# Mutating an antibody Fv against a bacterial plasmid stabilization system protein

Target sequence: MYQVIVLPKALKDLSNLDKSIAKRVTDKLMWLSDKIETINPLALKSNLSGFYKLKIGGYRALYDIDHIKKIIYVHKIGHRKEIYKY

Starting Fv, numbered sequentially along each chain: VH: QVQLQQSGAELVKPGASVKISCKASGVTFKYYYINWVKQRPGKGLEWIGQILLDDGSTNYNGKFKGKATLTADKSSSTAYMQLSSLSSEDSAVYFCARLLYIINRQNGIYWGQGTSVTVSS VL: DIQMTQTTSSLSASLGDRVTISCRASQDIYGLLNWYQQKPDGTVKLLIYYATYLNSGVPSRFSGSGSGTDYSLTISNLEQEDIATYFCQQADWGLSTFGGGTKLEIK

All structures and binding effects here are model predictions, and experiments might show something different.

## Heavy T28Y and light L32F

What happens when heavy T28, which has no steady contact, and light L32, which grazes target K19, both become aromatic?

The modelled interface improves greatly, and this mutant becomes the best design so far. Light F32 lies against target A22, K23 and T26, while heavy Y28 only brushes target Y73. The phenylalanine probably covers helix surface that leucine missed, though neither mutation is tested alone.

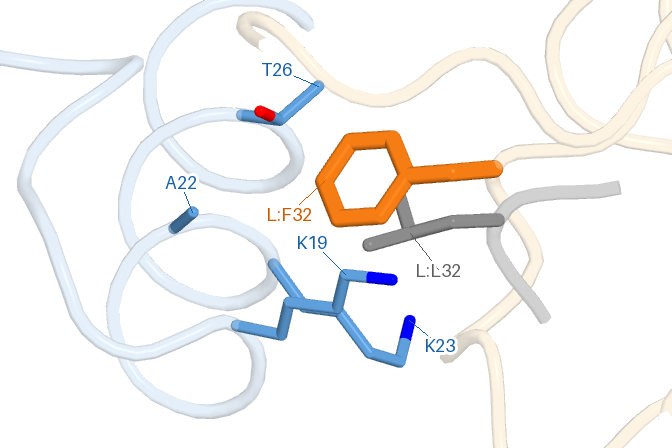
Light L32F, with the old side chain gray, the new one orange, and target K19, A22, K23 and T26 blue. These views use one predicted model apiece and draw its polar contacts as dashes; the discussion ignores those that don't recur across predictions.

## Heavy D55E and heavy N104D

Heavy D55 has no lasting contact, and heavy N104 hydrogen-bonds to target S33. What if the first is lengthened and the second made acidic?

The modelled interface is essentially unchanged, so neither mutation is kept. E55 skims target P8, and D104 loses the bond. New contacts from heavy Y28 to target I71 and heavy Q106 to target Q3 may compensate.

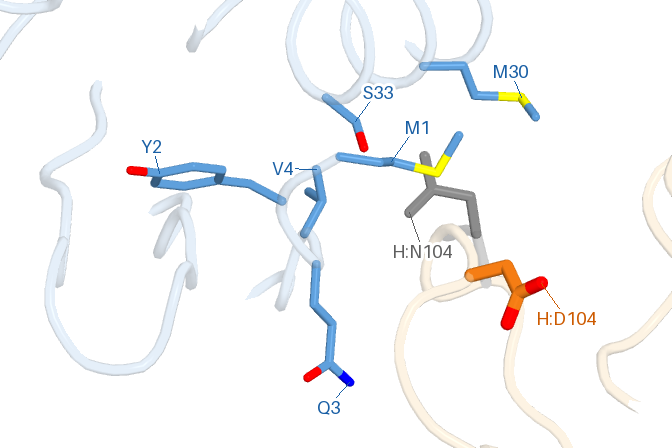
Heavy N104D, with target M1, Y2, Q3, V4, M30 and S33.

## Heavy Y33R and light Y50F

Heavy Y33 rests against target L11, while light Y50 touches target T26 and M30 and hydrogen-bonds to D27. How does replacing both tyrosines go?

The modelled interface deteriorates sharply, and the mutant is dropped. R33 still reaches L11, F50 touches T26 and D27 without the bond, and heavy L52 leaves target P8. Either a charge beside leucine or the missing hydroxyl could be responsible.

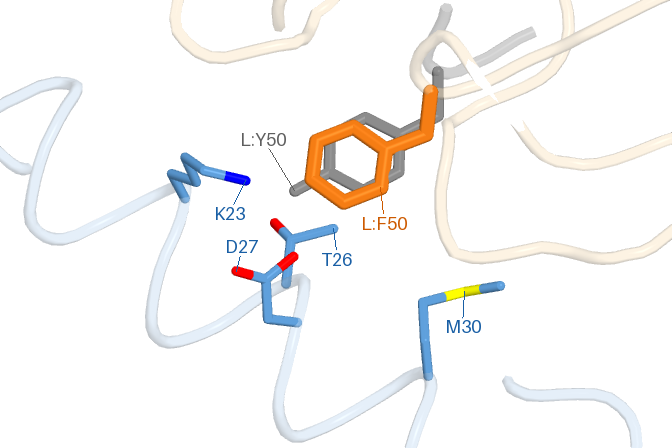
Light Y50F, with target K23, T26, D27 and M30.

## Light G31D and light W93F

Light G31 has no stable contact, and light W93 sits against target L11, L14 and S15. What do an acid and a smaller ring do?

They improve the modelled interface, giving a new best design so far. D31 forms a salt bridge with target K23, which also gains a hydrogen bond from light Y50. F93 keeps all three of tryptophan's neighbors. Pairing the lysine is a plausible reason, but the ring change may contribute.

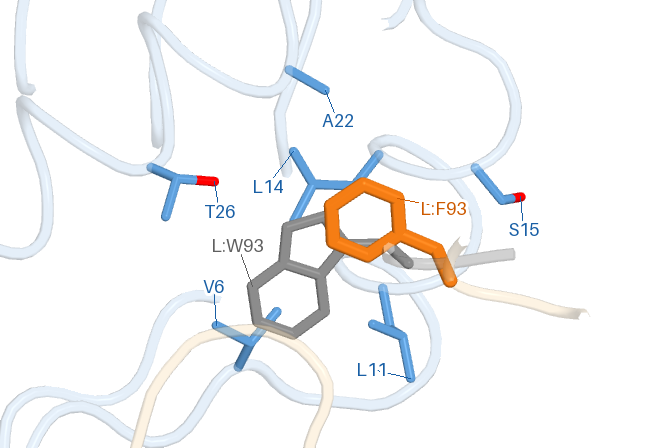
Light W93F, with target V6, L11, L14, S15, A22 and T26.

## Light Y30H and light D92K

Light Y30 lies along target K19, S20 and K23, and light D92 forms a salt bridge with K19. What follows from a smaller ring and a reversed charge?

The modelled interface deteriorates, so both are left behind. The pose shifts, with H30 hydrogen-bonding to the backbone of target L17 and K92 making a backbone hydrogen bond with S15. The heavy chain gains bonds elsewhere but loses contacts with target M1, P8 and L11. Replacing K19's acidic partner with a like charge may drive the move.

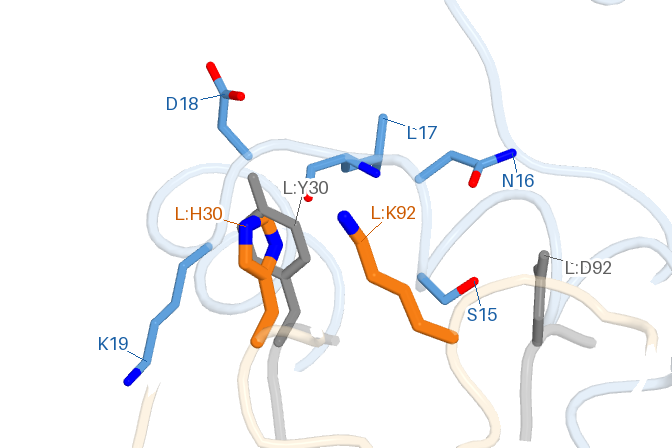
Light Y30H and D92K, with target S15 through K19 and the old binder laid onto the new pose.

## Heavy Y32S and light Y50D

Heavy Y32 grazes target I5, whereas light Y50 hydrogen-bonds to target K23 and D27 and touches T26. How do short polar replacements fare?

This pair is rejected, as the modelled interface deteriorates. S32 just reaches target P8, D50 holds no steady contact, and the bridge from light D31 to K23 disappears. Aspartate is probably too short to replace tyrosine, and D27 may repel it.

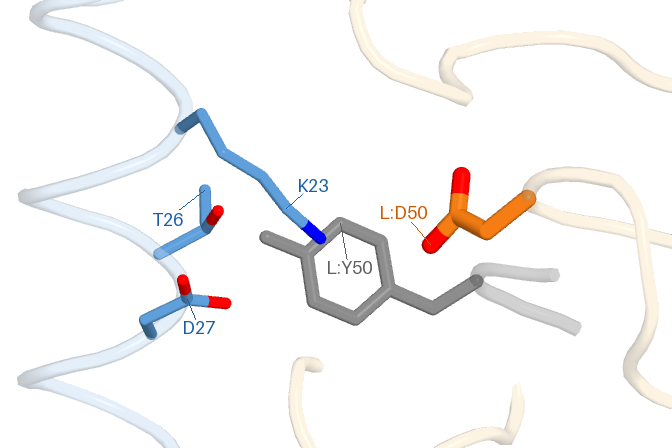
Light Y50D, with target K23, T26 and D27.

## Light D92Y

What if tyrosine alone replaces light D92, the salt-bridge partner of target K19?

A large deterioration of the modelled interface rules it out. Y92 touches target L14 and S15 and hydrogen-bonds to the L14 backbone. The pose shifts again, costing the heavy chain contacts with target P8 and L11. Both replacements at light 92 accompany a shift, suggesting that the salt bridge holds the Fv in place.

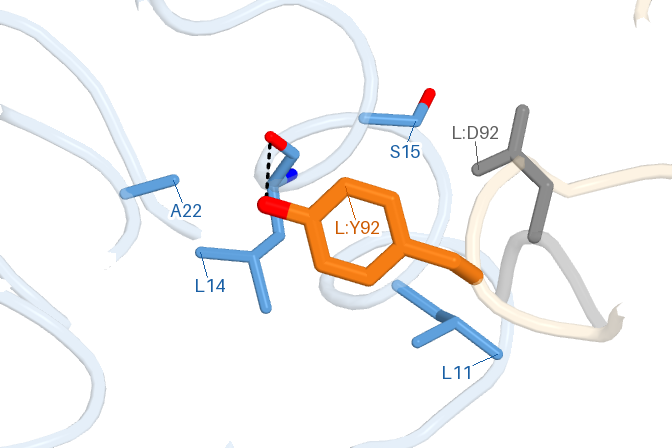
Light D92Y, with target L11, L14, S15 and A22 and the old binder laid onto the new pose.

## Heavy I103P and heavy N104F

In CDR-H3, heavy I103 nestles against target V4, L29 and M30, and heavy N104 touches target Q3. What do proline and phenylalanine change?

The modelled interface holds about level, and the best design so far stays. P103 contacts target T26 and M30, while F104 takes over V4, L29 and M30. Apparently either position can cover this hydrophobic patch.

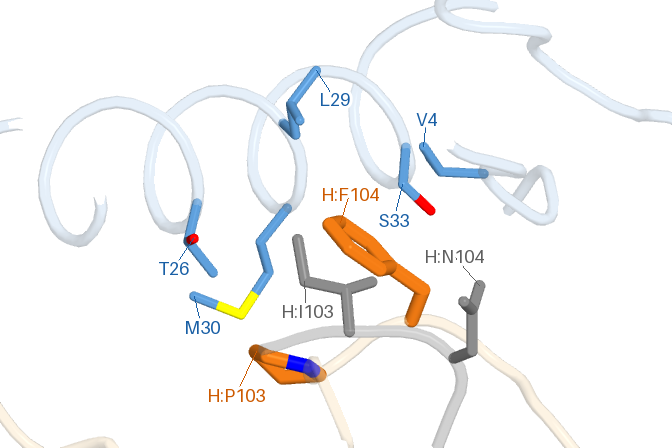
Heavy I103P and N104F, with target V4, T26, L29, M30 and S33 and the old binder laid onto the new pose.

## Light Y53K

Light Y53 leans on target M30. How does lysine do there?

The modelled interface improves, making this the best design so far. K53 still touches M30, presumably through its hydrocarbon stem. Heavy N104 gains a hydrogen bond to the backbone of target Y2, and heavy R105 leaves target M1. These contacts do not clearly explain the gain.

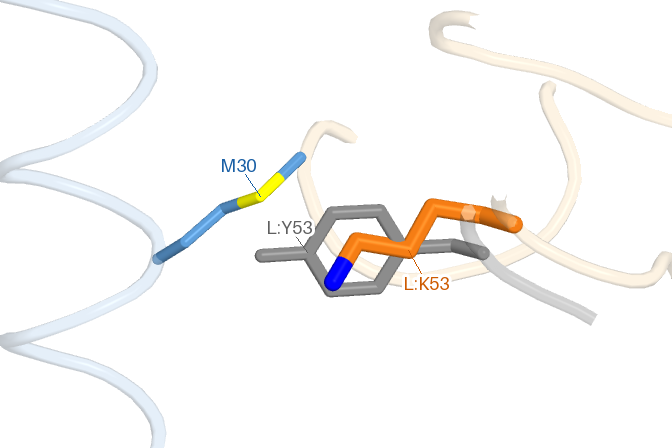
Light Y53K, with target M30.

## Heavy R105S and light G94L

Heavy R105 contacts target Q3, and light G94 brushes target S15. What comes of shrinking one and enlarging the other?

The result is a deterioration of the modelled interface, and neither carries forward. S105 loses Q3 and heavy N104 loses contact with target S33, although light L94 reaches target L11, K12 and S15. Leucine may crowd the helix or strain a loop that needs glycine's flexibility.

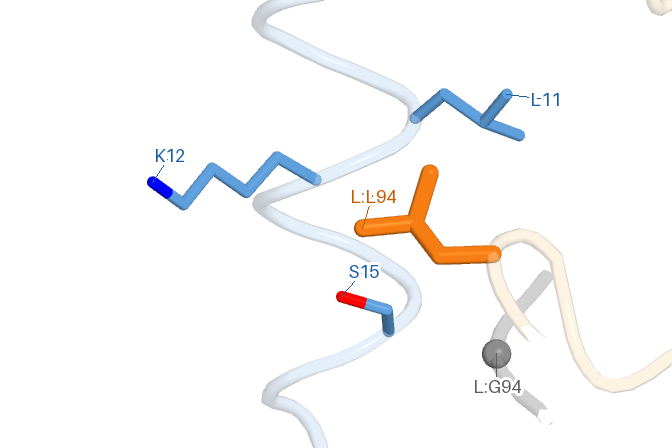
Light G94L, with target L11, K12 and S15.

## Heavy R105S and heavy N107D

What if heavy R105, beside target Q3, becomes serine while heavy N107, which has no steady contact, becomes aspartate?

Little changes in the modelled interface, and the mutant is not adopted. S105 grazes Q3, heavy I102 now touches it, and D107 stays unengaged. The arginine seems dispensable, which points toward light G94L as the previous mutant's problem without proving it.

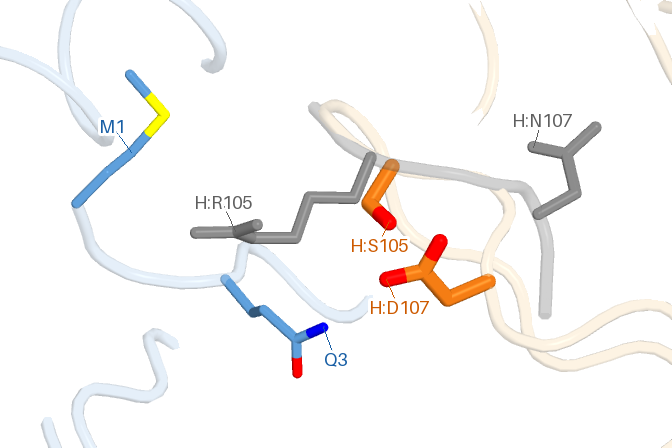
Heavy R105S and N107D, with target M1 and Q3.

## Heavy Y31R and heavy L52V

Heavy Y31 covers target L7 and P8, and heavy L52 also meets P8. How do arginine and valine compare?

With them the modelled interface deteriorates severely, and both are discarded. R31 keeps only L7, while V52 still touches P8. Losing a ring against the proline may matter, though the shorter valine could share the blame.

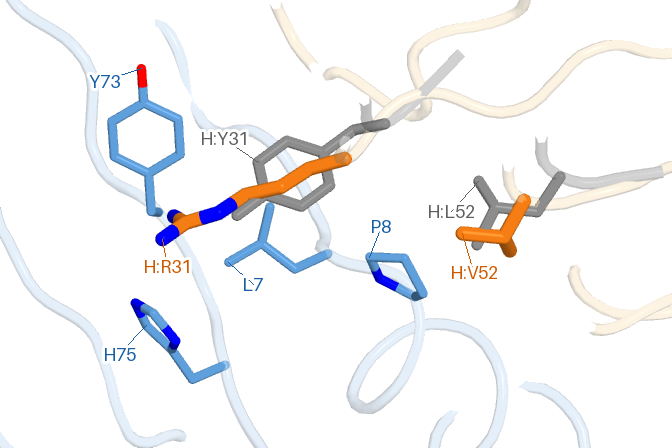
Heavy Y31R and L52V, with target L7, P8, Y73 and H75.

## Heavy Y31D

What happens when only heavy Y31, the ring over target L7 and P8, becomes aspartate?

The modelled interface deteriorates, so tyrosine stays. D31 retains P8 but loses L7. Each charged replacement reaches just one of the two, suggesting that this nonpolar surface prefers a broad, uncharged side chain.

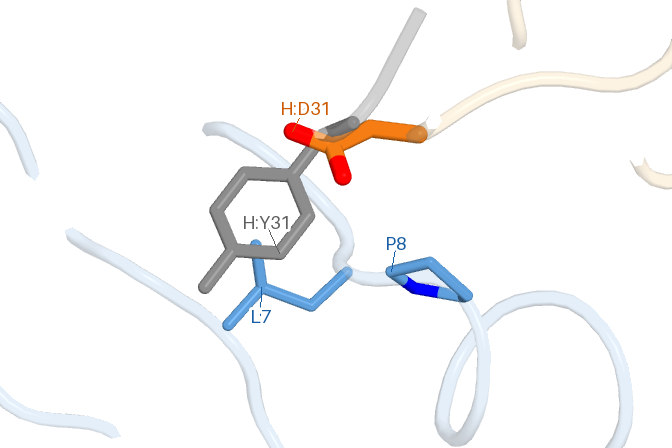
Heavy Y31D, with target L7 and P8.

## Heavy L100I

Heavy L100 sits against target I5. What difference does its isomer make?

There is no appreciable change in the modelled interface, and leucine is retained. I100 makes the same contact, so hydrophobic bulk probably matters more than branching.

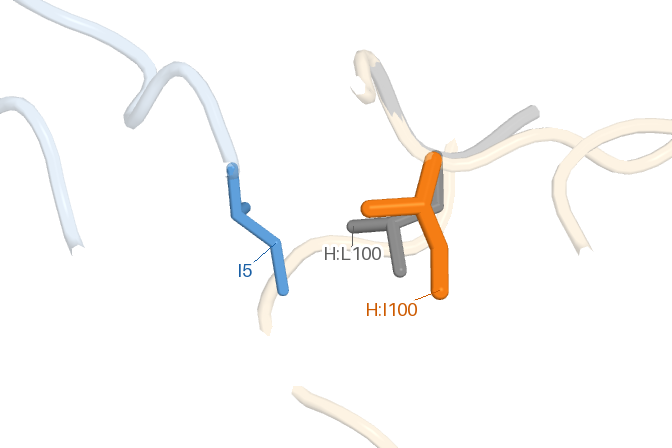
Heavy L100I, with target I5.

## Light Y50F

Light Y50 hydrogen-bonds to target K23 and D27 and touches T26 and M30. What if only its hydroxyl is removed?

The modelled interface deteriorates steeply, and the mutation is rejected. F50 keeps T26 and M30 but loses both bonds, which implicates the hydroxyl. This loss could also account for the earlier result with heavy Y33R.

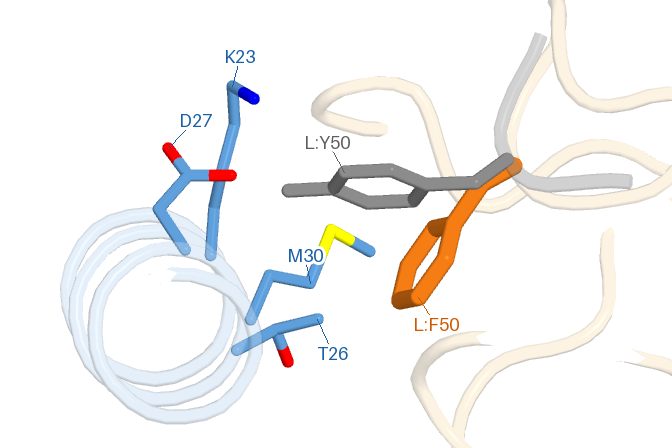
Light Y50F, with target K23, T26, D27 and M30.

## Light F32G

Light F32 spans target A22, K23 and T26. What does deleting its side chain do?

It causes a major deterioration of the modelled interface, so phenylalanine remains. G32 has no lasting contact, and light Y50 loses its bond to K23. The ring likely both covers the helix and supports the neighboring polar contacts.

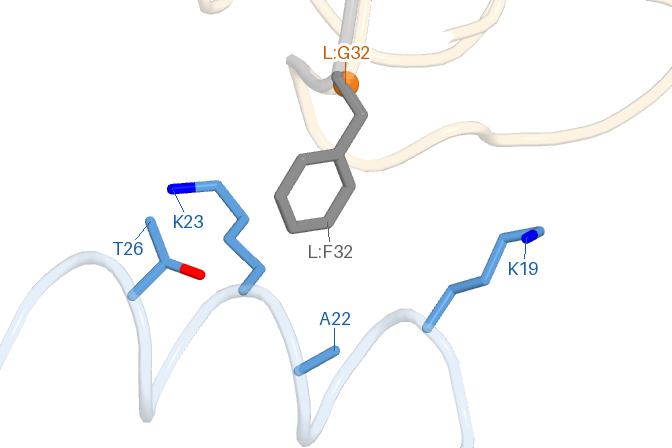
Light F32G, with target K19, A22, K23 and T26.

## Heavy I103F and light F93R

Heavy I103 forms a backbone hydrogen bond with target V4 and touches V4, V6, T26, L29 and M30. Light F93 meets target L11, L14 and S15. How do a ring and a charge fare in their places?

The modelled interface deteriorates greatly, and neither is kept. The pose shifts, leaving F103 against target L14 and T26 and R93 hydrogen-bonded to the backbones of L14 and L17. CDR-H3 loses its backbone bonds to V4 and V6. Excess bulk at heavy 103 or charge among the leucines could each dislodge the Fv.

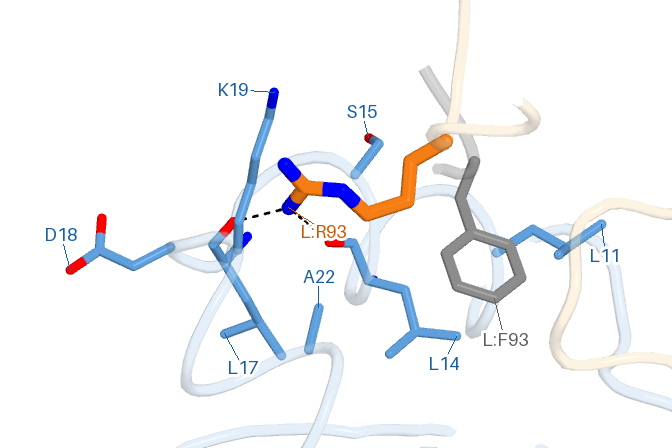
Light F93R, with target L11, L14, S15, L17, D18, K19 and A22.

## What does this target want from a binder?

The best design overall carries heavy T28Y and light G31D, L32F, Y53K and W93F. Its modelled interface is much improved over the start and is predicted with confidence.

Final sequence: VH: QVQLQQSGAELVKPGASVKISCKASGVYFKYYYINWVKQRPGKGLEWIGQILLDDGSTNYNGKFKGKATLTADKSSSTAYMQLSSLSSEDSAVYFCARLLYIINRQNGIYWGQGTSVTVSS VL: DIQMTQTTSSLSASLGDRVTISCRASQDIYDFLNWYQQKPDGTVKLLIYYATKLNSGVPSRFSGSGSGTDYSLTISNLEQEDIATYFCQQADFGLSTFGGGTKLEIK

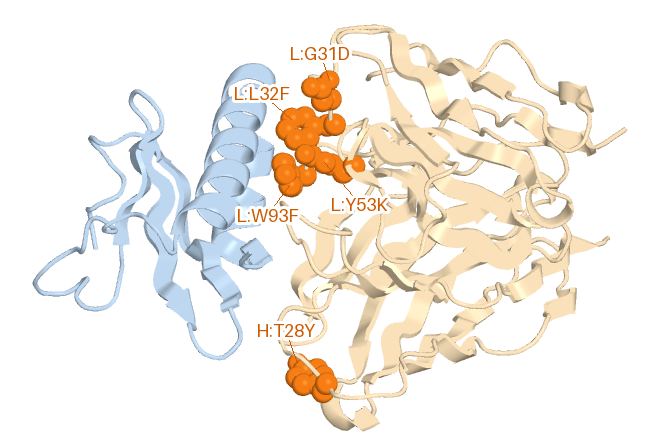
The whole final complex, with the target pale blue, the binder pale orange and the side chains that differ from the start as orange spheres.

Along the target's first strand, the predictions favor backbone pairing from heavy Y101 and I103 to V6 and V4. They also favor an aliphatic residue at heavy 100 against target I5, hydrophobic cover for target V4, L29 and M30, and tyrosine at heavy 31 over target L7 and P8.

On the helices, they favor aromatic rings at light 32, against target A22, K23 and T26, and at light 93, against target L11 and L14. Light 50 needs tyrosine's hydroxyl for target K23 and D27, and light 92 an acid for target K19. The preferred designs also pair light D31 with target K23, and lysine beats tyrosine at light 53.

The predictions argue against removing that hydroxyl, the light 92 acid or the light 32 ring, and against charge at heavy 31. Less certainly, they disfavor bulk at light 94 and arginine beside target L11. New contacts are a poor trade when they come with a pose that gives up these anchors.